# A minibinder interface on DNA polymerase III subunit tau

The target was DNA polymerase III subunit tau from Desulfovibrionaceae, a component of the bacterial replication machinery. The sequence used may represent only one domain of it.

Target sequence: MTMHDDPLAALVGHEHAVKRLDAIAHDPPQSIVIEGGDADSRVALSLYWAMRLNCASGKHVCGECPACKQIGDLAYNDLLFFDGREGLIKVDMVRDQRGTWGQPPNGDGYRVTVFAEAQMFMTEAANALLKSLEEPRPGNVFVLSAPQRERLLDTLVSRSWVVTLAWPDVRSNPPEINEWTTALVNFWSSGRGWFEKTSAKGAVDKHLALQVVLGMQRELCEAMSGACSTPLSTTLANTHDLKSLRRIGLVLDQAQDALNTQVPVNPAMVLDWVATRMS

The site lay near the C-terminal end of this sequence and comprised several helical segments and their adjoining loops. A 93-residue minibinder faced it with its first two helices.

Starting design: MALIIEMMMSKVNLIERIFEDGKKNGDMKEIDFLVRMFENLKEQVKEMMKQDVSEEEKKLLKRMKERLKEIAKEIDEFLEKHKDKFDDDDDDN

This is the structural model for those sequences.
Amino acid sequence: MTMHDDPLAALVGHEHAVKRLDAIAHDPPQSIVIEGGDADSRVALSLYWAMRLNCASGKHVCGECPACKQIGDLAYNDLLFFDGREGLIKVDMVRDQRGTWGQPPNGDGYRVTVFAEAQMFMTEAANALLKSLEEPRPGNVFVLSAPQRERLLDTLVSRSWVVTLAWPDVRSNPPEINEWTTALVNFWSSGRGWFEKTSAKGAVDKHLALQVVLGMQRELCEAMSGACSTPLSTTLANTHDLKSLRRIGLVLDQAQDALNTQVPVNPAMVLDWVATRMS
Amino acid sequence: MALIIEMMMSKVNLIERIFEDGKKNGDMKEIDFLVRMFENLKEQVKEMMKQDVSEEEKKLLKRMKERLKEIAKEIDEFLEKHKDKFDDDDDDN
Repeated sequence: MTMHDDPLAALVGHEHAVKRLDAIAHDPPQSIVIEGGDADSRVALSLYWAMRLNCASGKHVCGECPACKQIGDLAYNDLLFFDGREGLIKVDMVRDQRGTWGQPPNGDGYRVTVFAEAQMFMTEAANALLKSLEEPRPGNVFVLSAPQRERLLDTLVSRSWVVTLAWPDVRSNPPEINEWTTALVNFWSSGRGWFEKTSAKGAVDKHLALQVVLGMQRELCEAMSGACSTPLSTTLANTHDLKSLRRIGLVLDQAQDALNTQVPVNPAMVLDWVATRMS
Repeated sequence: MALIIEMMMSKVNLIERIFEDGKKNGDMKEIDFLVRMFENLKEQVKEMMKQDVSEEEKKLLKRMKERLKEIAKEIDEFLEKHKDKFDDDDDDN
């Protein structure tokens, strides 16, 4: 059932970003960077872009034509999808595609190459992609997604049109998580009240730690946008400049990476690292 | 793998700082708190040594293990002095 397995379901709430992509679809940039949101939303926007460039309608994403259906299934001949959610993006993956990028698309639209979670590039792979972007054949376009553009090589970002996904309303944070995020921000100002929470026996498991990181990312996005719809996002905006807020974002992203590793990691250790990186 | 080791090194430094601050103040009210942080880090070192880590990473883990042994000795010495002071005060009553 396509409604329950909608490949674009994670785009609910991201209509502004969709409109931004629609505005440039008639003359697409060679490369776009999708930042912000969550990984599922970044993938969904990447697939939307591939559909928008290849849909039989030519003017919108219909969802019904063979191209739209095949892109949603990751089975379209002119879609190359490299999923950093699955592991490192290695140099051979990029080098093996150089011949393909030297050819026109198989169809009448665009060949869209997606590097989902491109912060997972090995350094050699990222540099190999830079070489391939110097002289691309017409009809080949690229999508790079990452939590923050700072996780990508500056030279890749500078060659790309950047679109930023907003986080959902911070009022969706569970009340328990708001207690933790408040304690964290209070610790950054007072130096007190954090380690007693994280060191309590059984207080922090992996799920809680991930929820705290996500909750902080939502508050940070509010603060950076100026919306400041919560006391916590207001506090963040009033006590940090944009450079500091972006640094907090990088620390939170690193914490998320550590929590998602297959190596067992103590989640309280990760949260304590976040707390001390900003104080 | 390198990120986790960085976090572990940061945790060692945190434990040392909390202990040094406690020594200066002469007050270790949160010793269970510090001991729990210490024990959790020891377990993390053991877990990392089970992983397929580089020789350089093994060297870092071994150095971290030695630093933890030194910190444990200092904590034990401080607790012995602190307990003696409290025991002496109680005996005087």

All structures and binding outcomes described here were computed, and no affinity was measured. Residues numbered 195 or higher belong to the target, and those with lower numbers to the binder. Each design was made from, and compared with, the running best.

## The faces of the two binder helices

The first design placed asparagine, leucine, tyrosine and phenylalanine in place of Lys11, Phe33, Arg36 and Gln44, respectively. Lys11 had lain against Met269 and formed a salt bridge with Asp272, while Phe33 had touched Phe195, Glu196 and Ser199. Arg36 had hydrogen-bonded to the backbone of Ser199, and Gln44 to that of Pro264 and Asn266. Predicted affinity worsened greatly. The new residues kept some packing but none of these polar bonds, and Leu33 no longer reached Phe195. Any of these losses could have contributed.

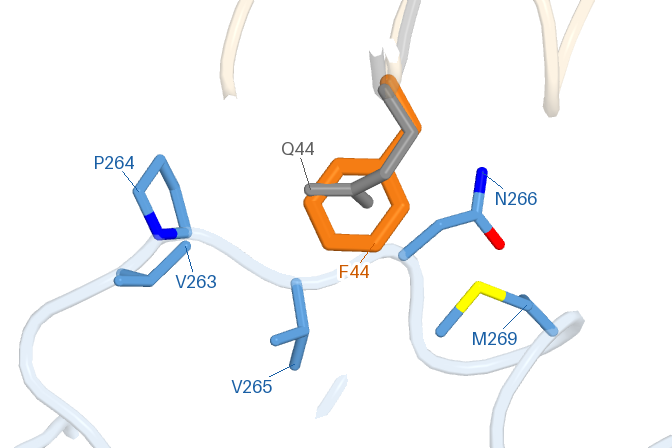
Phenylalanine in place of Gln44 near target residues Val263 to Asn266 and Met269, with the old side chain gray, the new one orange and the target's residues blue. Throughout, dashed lines are the polar contacts of just the one model drawn; the text goes by what most predictions agree on, which may be fewer bonds.

The next design had only tyrosine in place of Lys11, the partner of Met269 and Asp272. This was predicted to leave the binder holding the target more tightly, and it became the running best. Tyr11 packed against both residues and hydrogen-bonded to Asp272. Its ring probably offered a broader, firmer surface than a flexible lysine, while its hydroxyl could still satisfy the carboxylate.

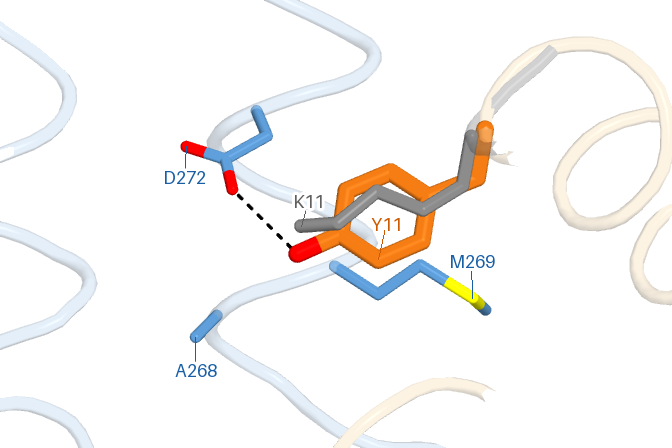
Tyrosine in place of Lys11, with the target's Ala268, Met269 and Asp272.

Alanine in place of Leu3 was then combined with histidine in place of Phe33. Leu3 had rested on Gln254 and Ala258, and Phe33 on Phe195 and Glu196. Computed binding was weaker than in the running best. Ala3 made no lasting contact, His33 kept the same neighbours, and Arg36 lost its bond to the Ser199 backbone. Reduced hydrophobic coverage at either edited position was a plausible cause.

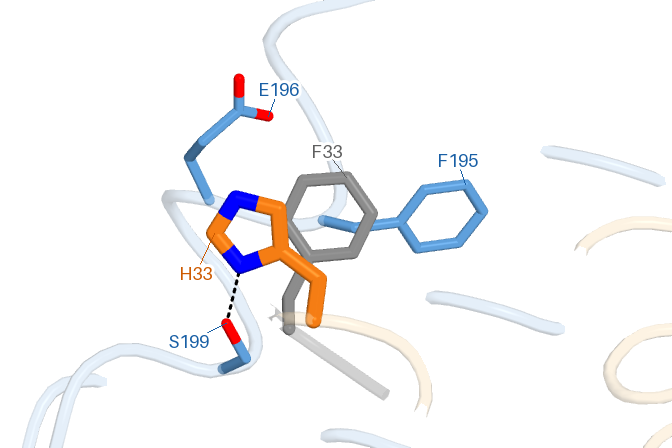
Histidine in place of Phe33, with the target's Phe195, Glu196 and Ser199.

Another design carried tyrosine in place of Arg36 and isoleucine in place of Gln44, both of which had hydrogen-bonded to the target backbone. The modelled effect was to weaken binding severely. Tyr36 lay against Thr198 and Ser199, and Ile44 against Val265 and Asn266, but neither formed a hydrogen bond. As in the first design, covering backbone groups without pairing them may have been costly, although the two positions could not be separated.

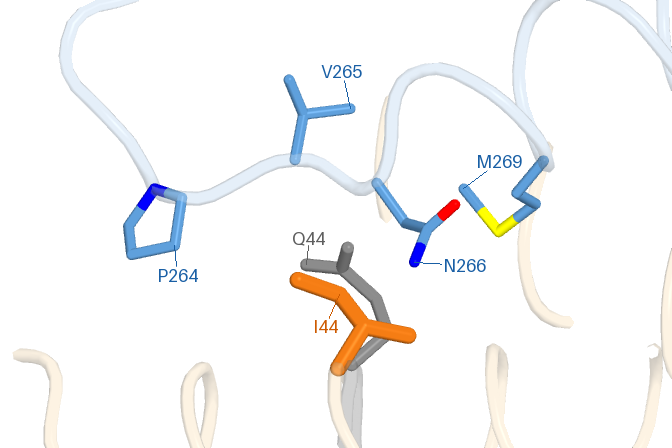
Isoleucine in place of Gln44, with the target's Pro264, Val265, Asn266 and Met269.

## The stretch from Val263 to Met269

Phenylalanine was tested in place of Ile4, which had packed against Val263 and Val265 in the target loop. In the prediction, this looked like a large step backward. Phe4 kept Val265 but exchanged Val263 for Met269, while Leu3 lost Ala258 and Met7 lost Val270. The ring was probably too bulky for this space and disturbed the seating of the first helix.

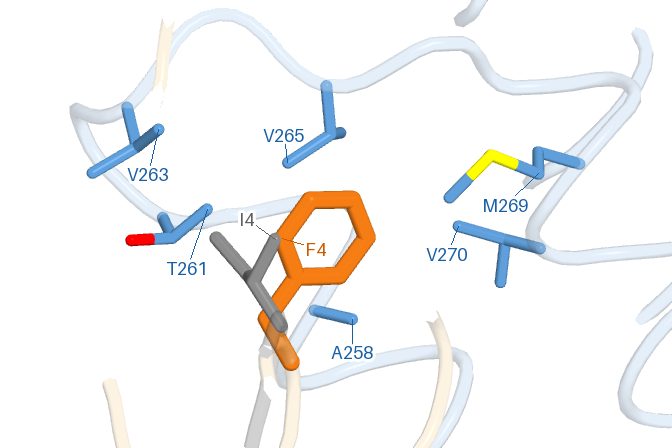
Phenylalanine in place of Ile4, among the target's Ala258, Thr261, Val263, Val265, Met269 and Val270.

On the second helix, aspartate was put in place of Glu47, a neighbour of Pro264. Predicted affinity was essentially maintained, and the edit was not carried forward. Asp47 still touched Pro264, suggesting that this contact tolerated a shorter acidic side chain.

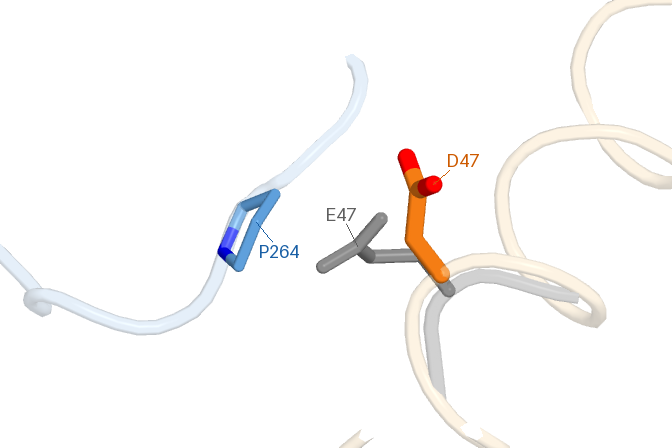
Aspartate in place of Glu47, beside the target's Pro264.

The following design had tyrosine in place of Met8, which had rested on Met269. It was expected to bind far less tightly. Tyr8 kept that contact, but the second helix engaged the target differently: Asn40 no longer packed on Asn266, and Gln44 lost both Val265 and its bond to the Pro264 backbone. Despite new contacts from Leu41 and Met48, the rigid ring appeared to fit poorly where methionine could bend.

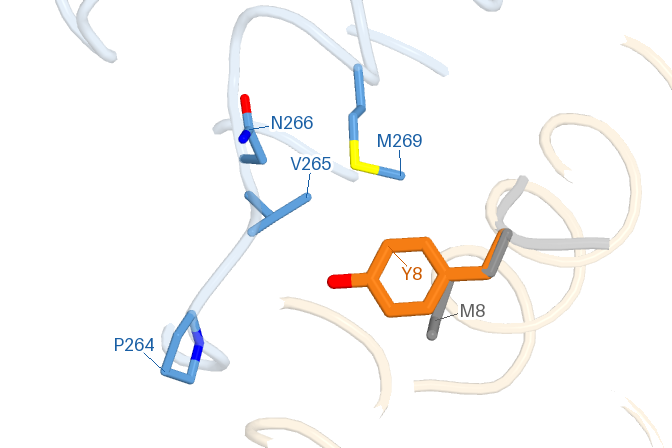
Tyrosine in place of Met8, with the target's Pro264, Val265, Asn266 and Met269.

## The surface around Phe195 and Ser199

Tyrosine in place of Phe33 was paired with glycine in place of Asn40. Phe33 had packed on Phe195 and Glu196, and Asn40 had touched and hydrogen-bonded to Asn266. Computed binding improved, and this design became the running best. Tyr33 retained the same partners, while Gly40 bonded to Asn266 through its backbone. Removing a side chain may have eased the approach to the loop, but the contacts did not explain the gain or assign it to either edit.

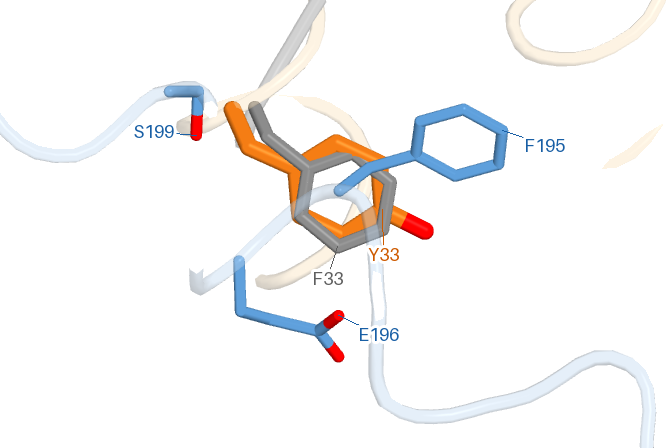
Tyrosine in place of Phe33, with the target's Phe195, Glu196 and Ser199.

Next came methionine in place of Ile18, which had touched Phe195, and glutamate in place of Arg36, which had hydrogen-bonded to Ser199. Together they left modelled binding much as it was, and neither was kept. Met18 still met Phe195, whereas Glu36 gave up Ser199 for a salt bridge with Lys201. One polar interaction may have compensated for the other, so arginine did not appear indispensable.

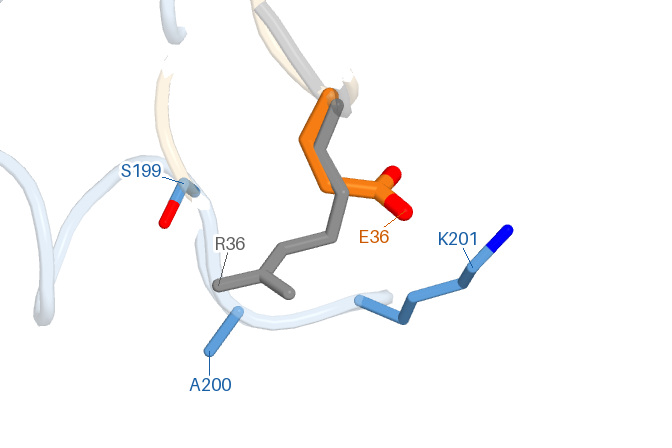
Glutamate in place of Arg36, with the target's Ser199, Ala200 and Lys201.

A further design had tyrosine in place of Met1, alanine in place of Leu3, phenylalanine in place of Tyr33 and valine in place of Gln44. The old residues had touched, respectively, Val263; Gln254 and Ala258; Phe195 and Glu196; and the stretch from Pro264 to Met269. The prediction marked a major setback. The binder could not be placed reliably on the target, so its new contacts were unknown. Trimming Leu3 and removing the polar group at position 44 echoed earlier unfavorable combinations, but no single cause could be identified.

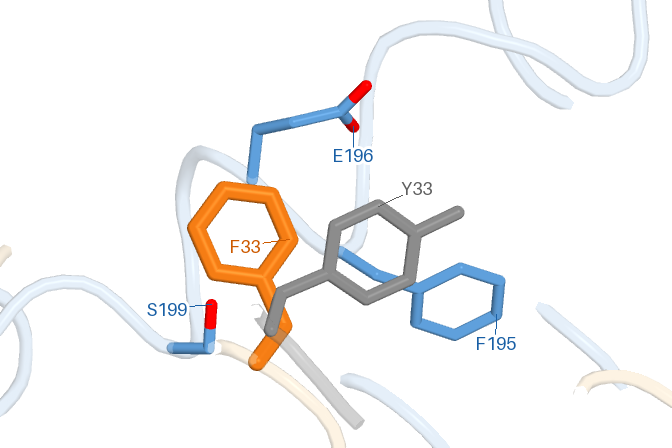
Phenylalanine in place of Tyr33 near the target's Phe195, Glu196 and Ser199, with the variant laid onto the earlier design's pose.

## The helix bearing Asp272, Trp273 and Arg277

Aspartate was introduced in place of Ser10, which had only grazed Trp273 and Arg277. Predicted affinity stayed about level, and the running best was retained. Asp10 packed against and hydrogen-bonded to Trp273, and formed a salt bridge with Arg277. The cost of stripping water from the charged groups may have offset these interactions.

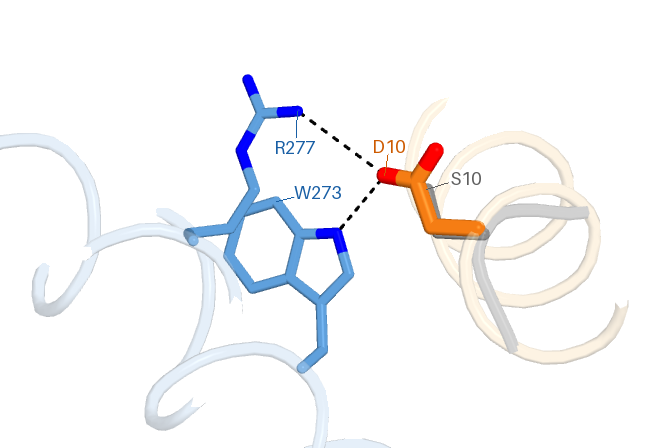
Aspartate in place of Ser10, with the target's Trp273 and Arg277.

Phenylalanine, asparagine, tyrosine and aspartate were then put in place of Met7, Ser10, Lys29 and Tyr33, respectively. Met7 had packed among Ala258, Val270 and Trp273, and Tyr33 on Phe195 and Glu196. Ser10 had brushed Trp273 and Arg277, and Lys29 had scarcely reached Glu196. This design was expected to bind much less tightly. Phe7 additionally met Gln254 and Ala255, Asn10 hydrogen-bonded to Arg277, and Tyr29 made no stable contact. Asp33 lost Phe195 and set a negative charge beside Glu196, a plausible liability, though crowding by Phe7 could also have mattered.

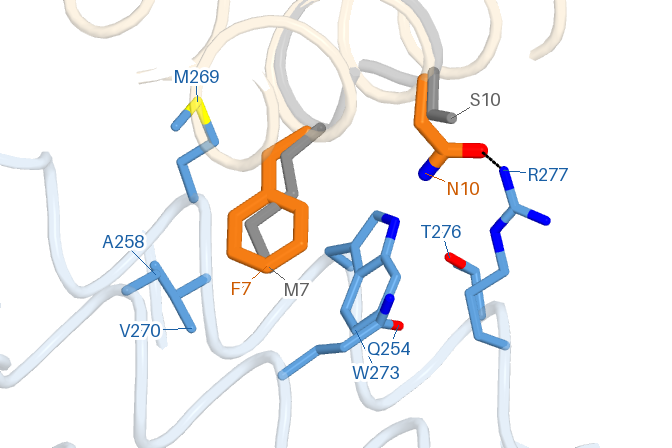
Phenylalanine in place of Met7 and asparagine in place of Ser10 near the target's Ala258, Val270, Trp273 and Arg277, with the old binder laid onto the new pose.

Aspartate in place of Ser10 returned, now with histidine in place of Gln44 and leucine in place of both Gln51 and Ile71. Ser10 had lightly touched Trp273 and Arg277, Gln44 had bonded to the backbone of Pro264 and Asn266, and Gln51 had rested on Val263. Ile71, in the third helix, had no regular target contact. Computed binding strengthened, making this the running best.

Asp10 again engaged Trp273 and Arg277. His44 preserved the bond to the Pro264 backbone while packing on Val265, Asn266 and Met269, and Leu51 settled on Pro264. Leu71 stayed off the interface, and Gly40 lost its bond to Asn266. Because Asp10 alone had made little difference, a better fit around the loop was a reasonable inference, although no one edit could be credited.

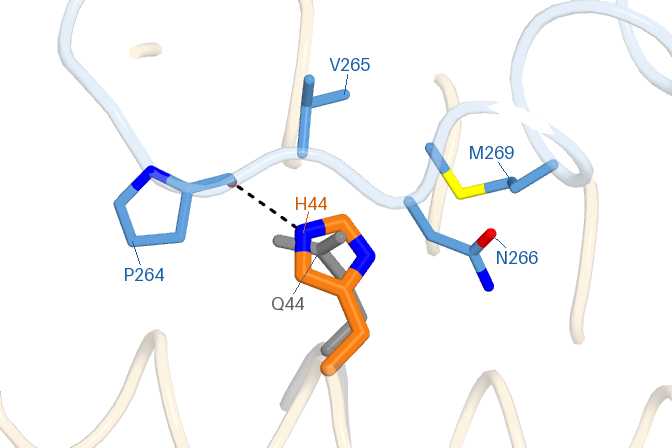
Histidine in place of Gln44, with the target's Pro264, Val265, Asn266 and Met269.

Another combination put aspartate in place of Glu6, phenylalanine in place of Tyr11, arginine in place of Gly40 and alanine in place of Leu51. Glu6 had formed a salt bridge with Arg277, Tyr11 had hydrogen-bonded to Asp272, Gly40 had skimmed Asn266, and Leu51 had packed on Pro264. The modelled effect was a sharp weakening of binding. Asp6 and Ala51 fell out of steady contact, and Phe11 kept its packing without the hydrogen bond. Arg40 gained a salt bridge with Asp272 and a bond to the Thr198 backbone, but these apparently failed to repay the losses, or its bulk added to them.

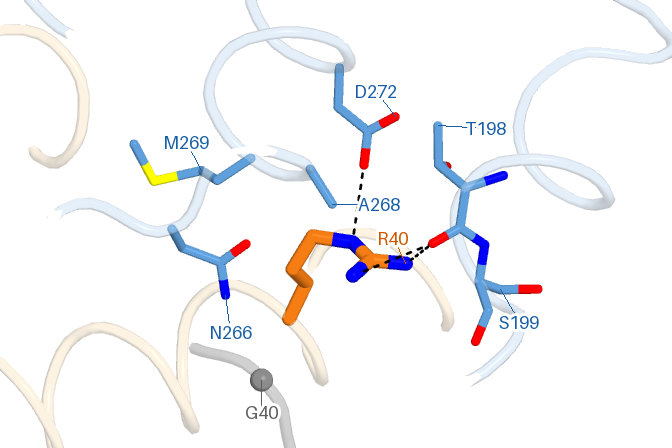
Arginine in place of Gly40, with the target's Thr198, Ser199, Asn266, Ala268, Met269 and Asp272.

## The contacts with Met269 and Phe195

Phenylalanine in place of Met8 was combined with alanine in place of Met37. The two methionines had packed on Met269 and Phe195, respectively. In the prediction, this looked like a large step backward. Phe8 still touched Met269, but Met7 no longer did. Ala37 left Phe195 and only brushed Ser199, while Arg36 lost its hydrogen bonds to that serine. The result agreed with a poor fit for rings at position 8, though uncovering Phe195 could equally have contributed.

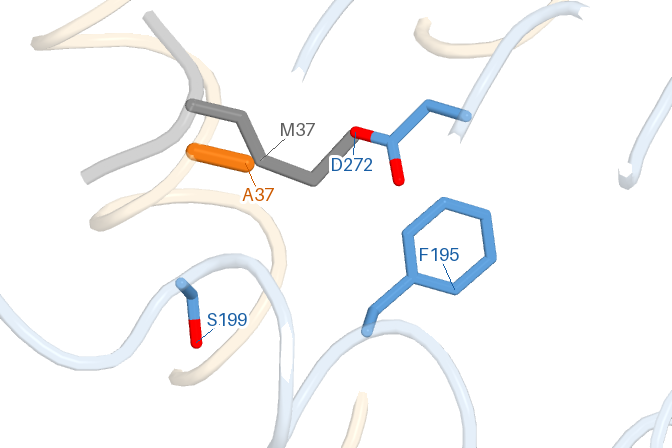
Alanine in place of Met37, with the target's Phe195, Ser199 and Asp272.

## What the target wants from a binder

The best design overall carried Asp10, Tyr11, Tyr33, Gly40, His44, Leu51 and Leu71. It was predicted to bind far better than the starting design, with a confidently modelled interface.

Final design: MALIIEMMMDYVNLIERIFEDGKKNGDMKEIDYLVRMFEGLKEHVKEMMKLDVSEEEKKLLKRMKERLKELAKEIDEFLEKHKDKFDDDDDDN

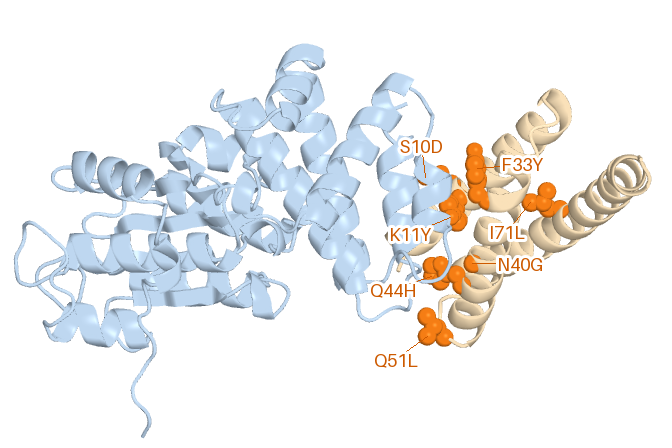
The whole final complex, with the target pale blue, the binder pale orange and the side chains that differ from the start as orange spheres.

The predictions favored aliphatic side chains at binder positions 3, 4, 7 and 8, covering the target surface from Gln254 and Ala258 to Val265, Met269 and Trp273. Tyrosine at position 11 was the only gain traced to a single edit, pairing packing on Met269 with a hydrogen bond to Asp272. Around Phe195, the favored designs kept Leu14, Ile18, Met37 and a large aromatic residue at position 33.

At the target loop, the predictions favored a hydrogen-bond donor at position 44, glutamine or histidine, with glycine at 40 and leucine at 51 as parts of improved combinations. Peripheral charges were more negotiable: position 47 accepted either acid, position 36 tolerated glutamate in a paired edit, and the salt bridge from position 10 brought no clear benefit alone.

The clearest edits to avoid were aromatic rings at positions 4 and 8. With less certainty, since they appeared only in combinations, the predictions also disfavored nonpolar residues at 44, tyrosine at 36, alanine at 3 or 37, and smaller or acidic residues at 33.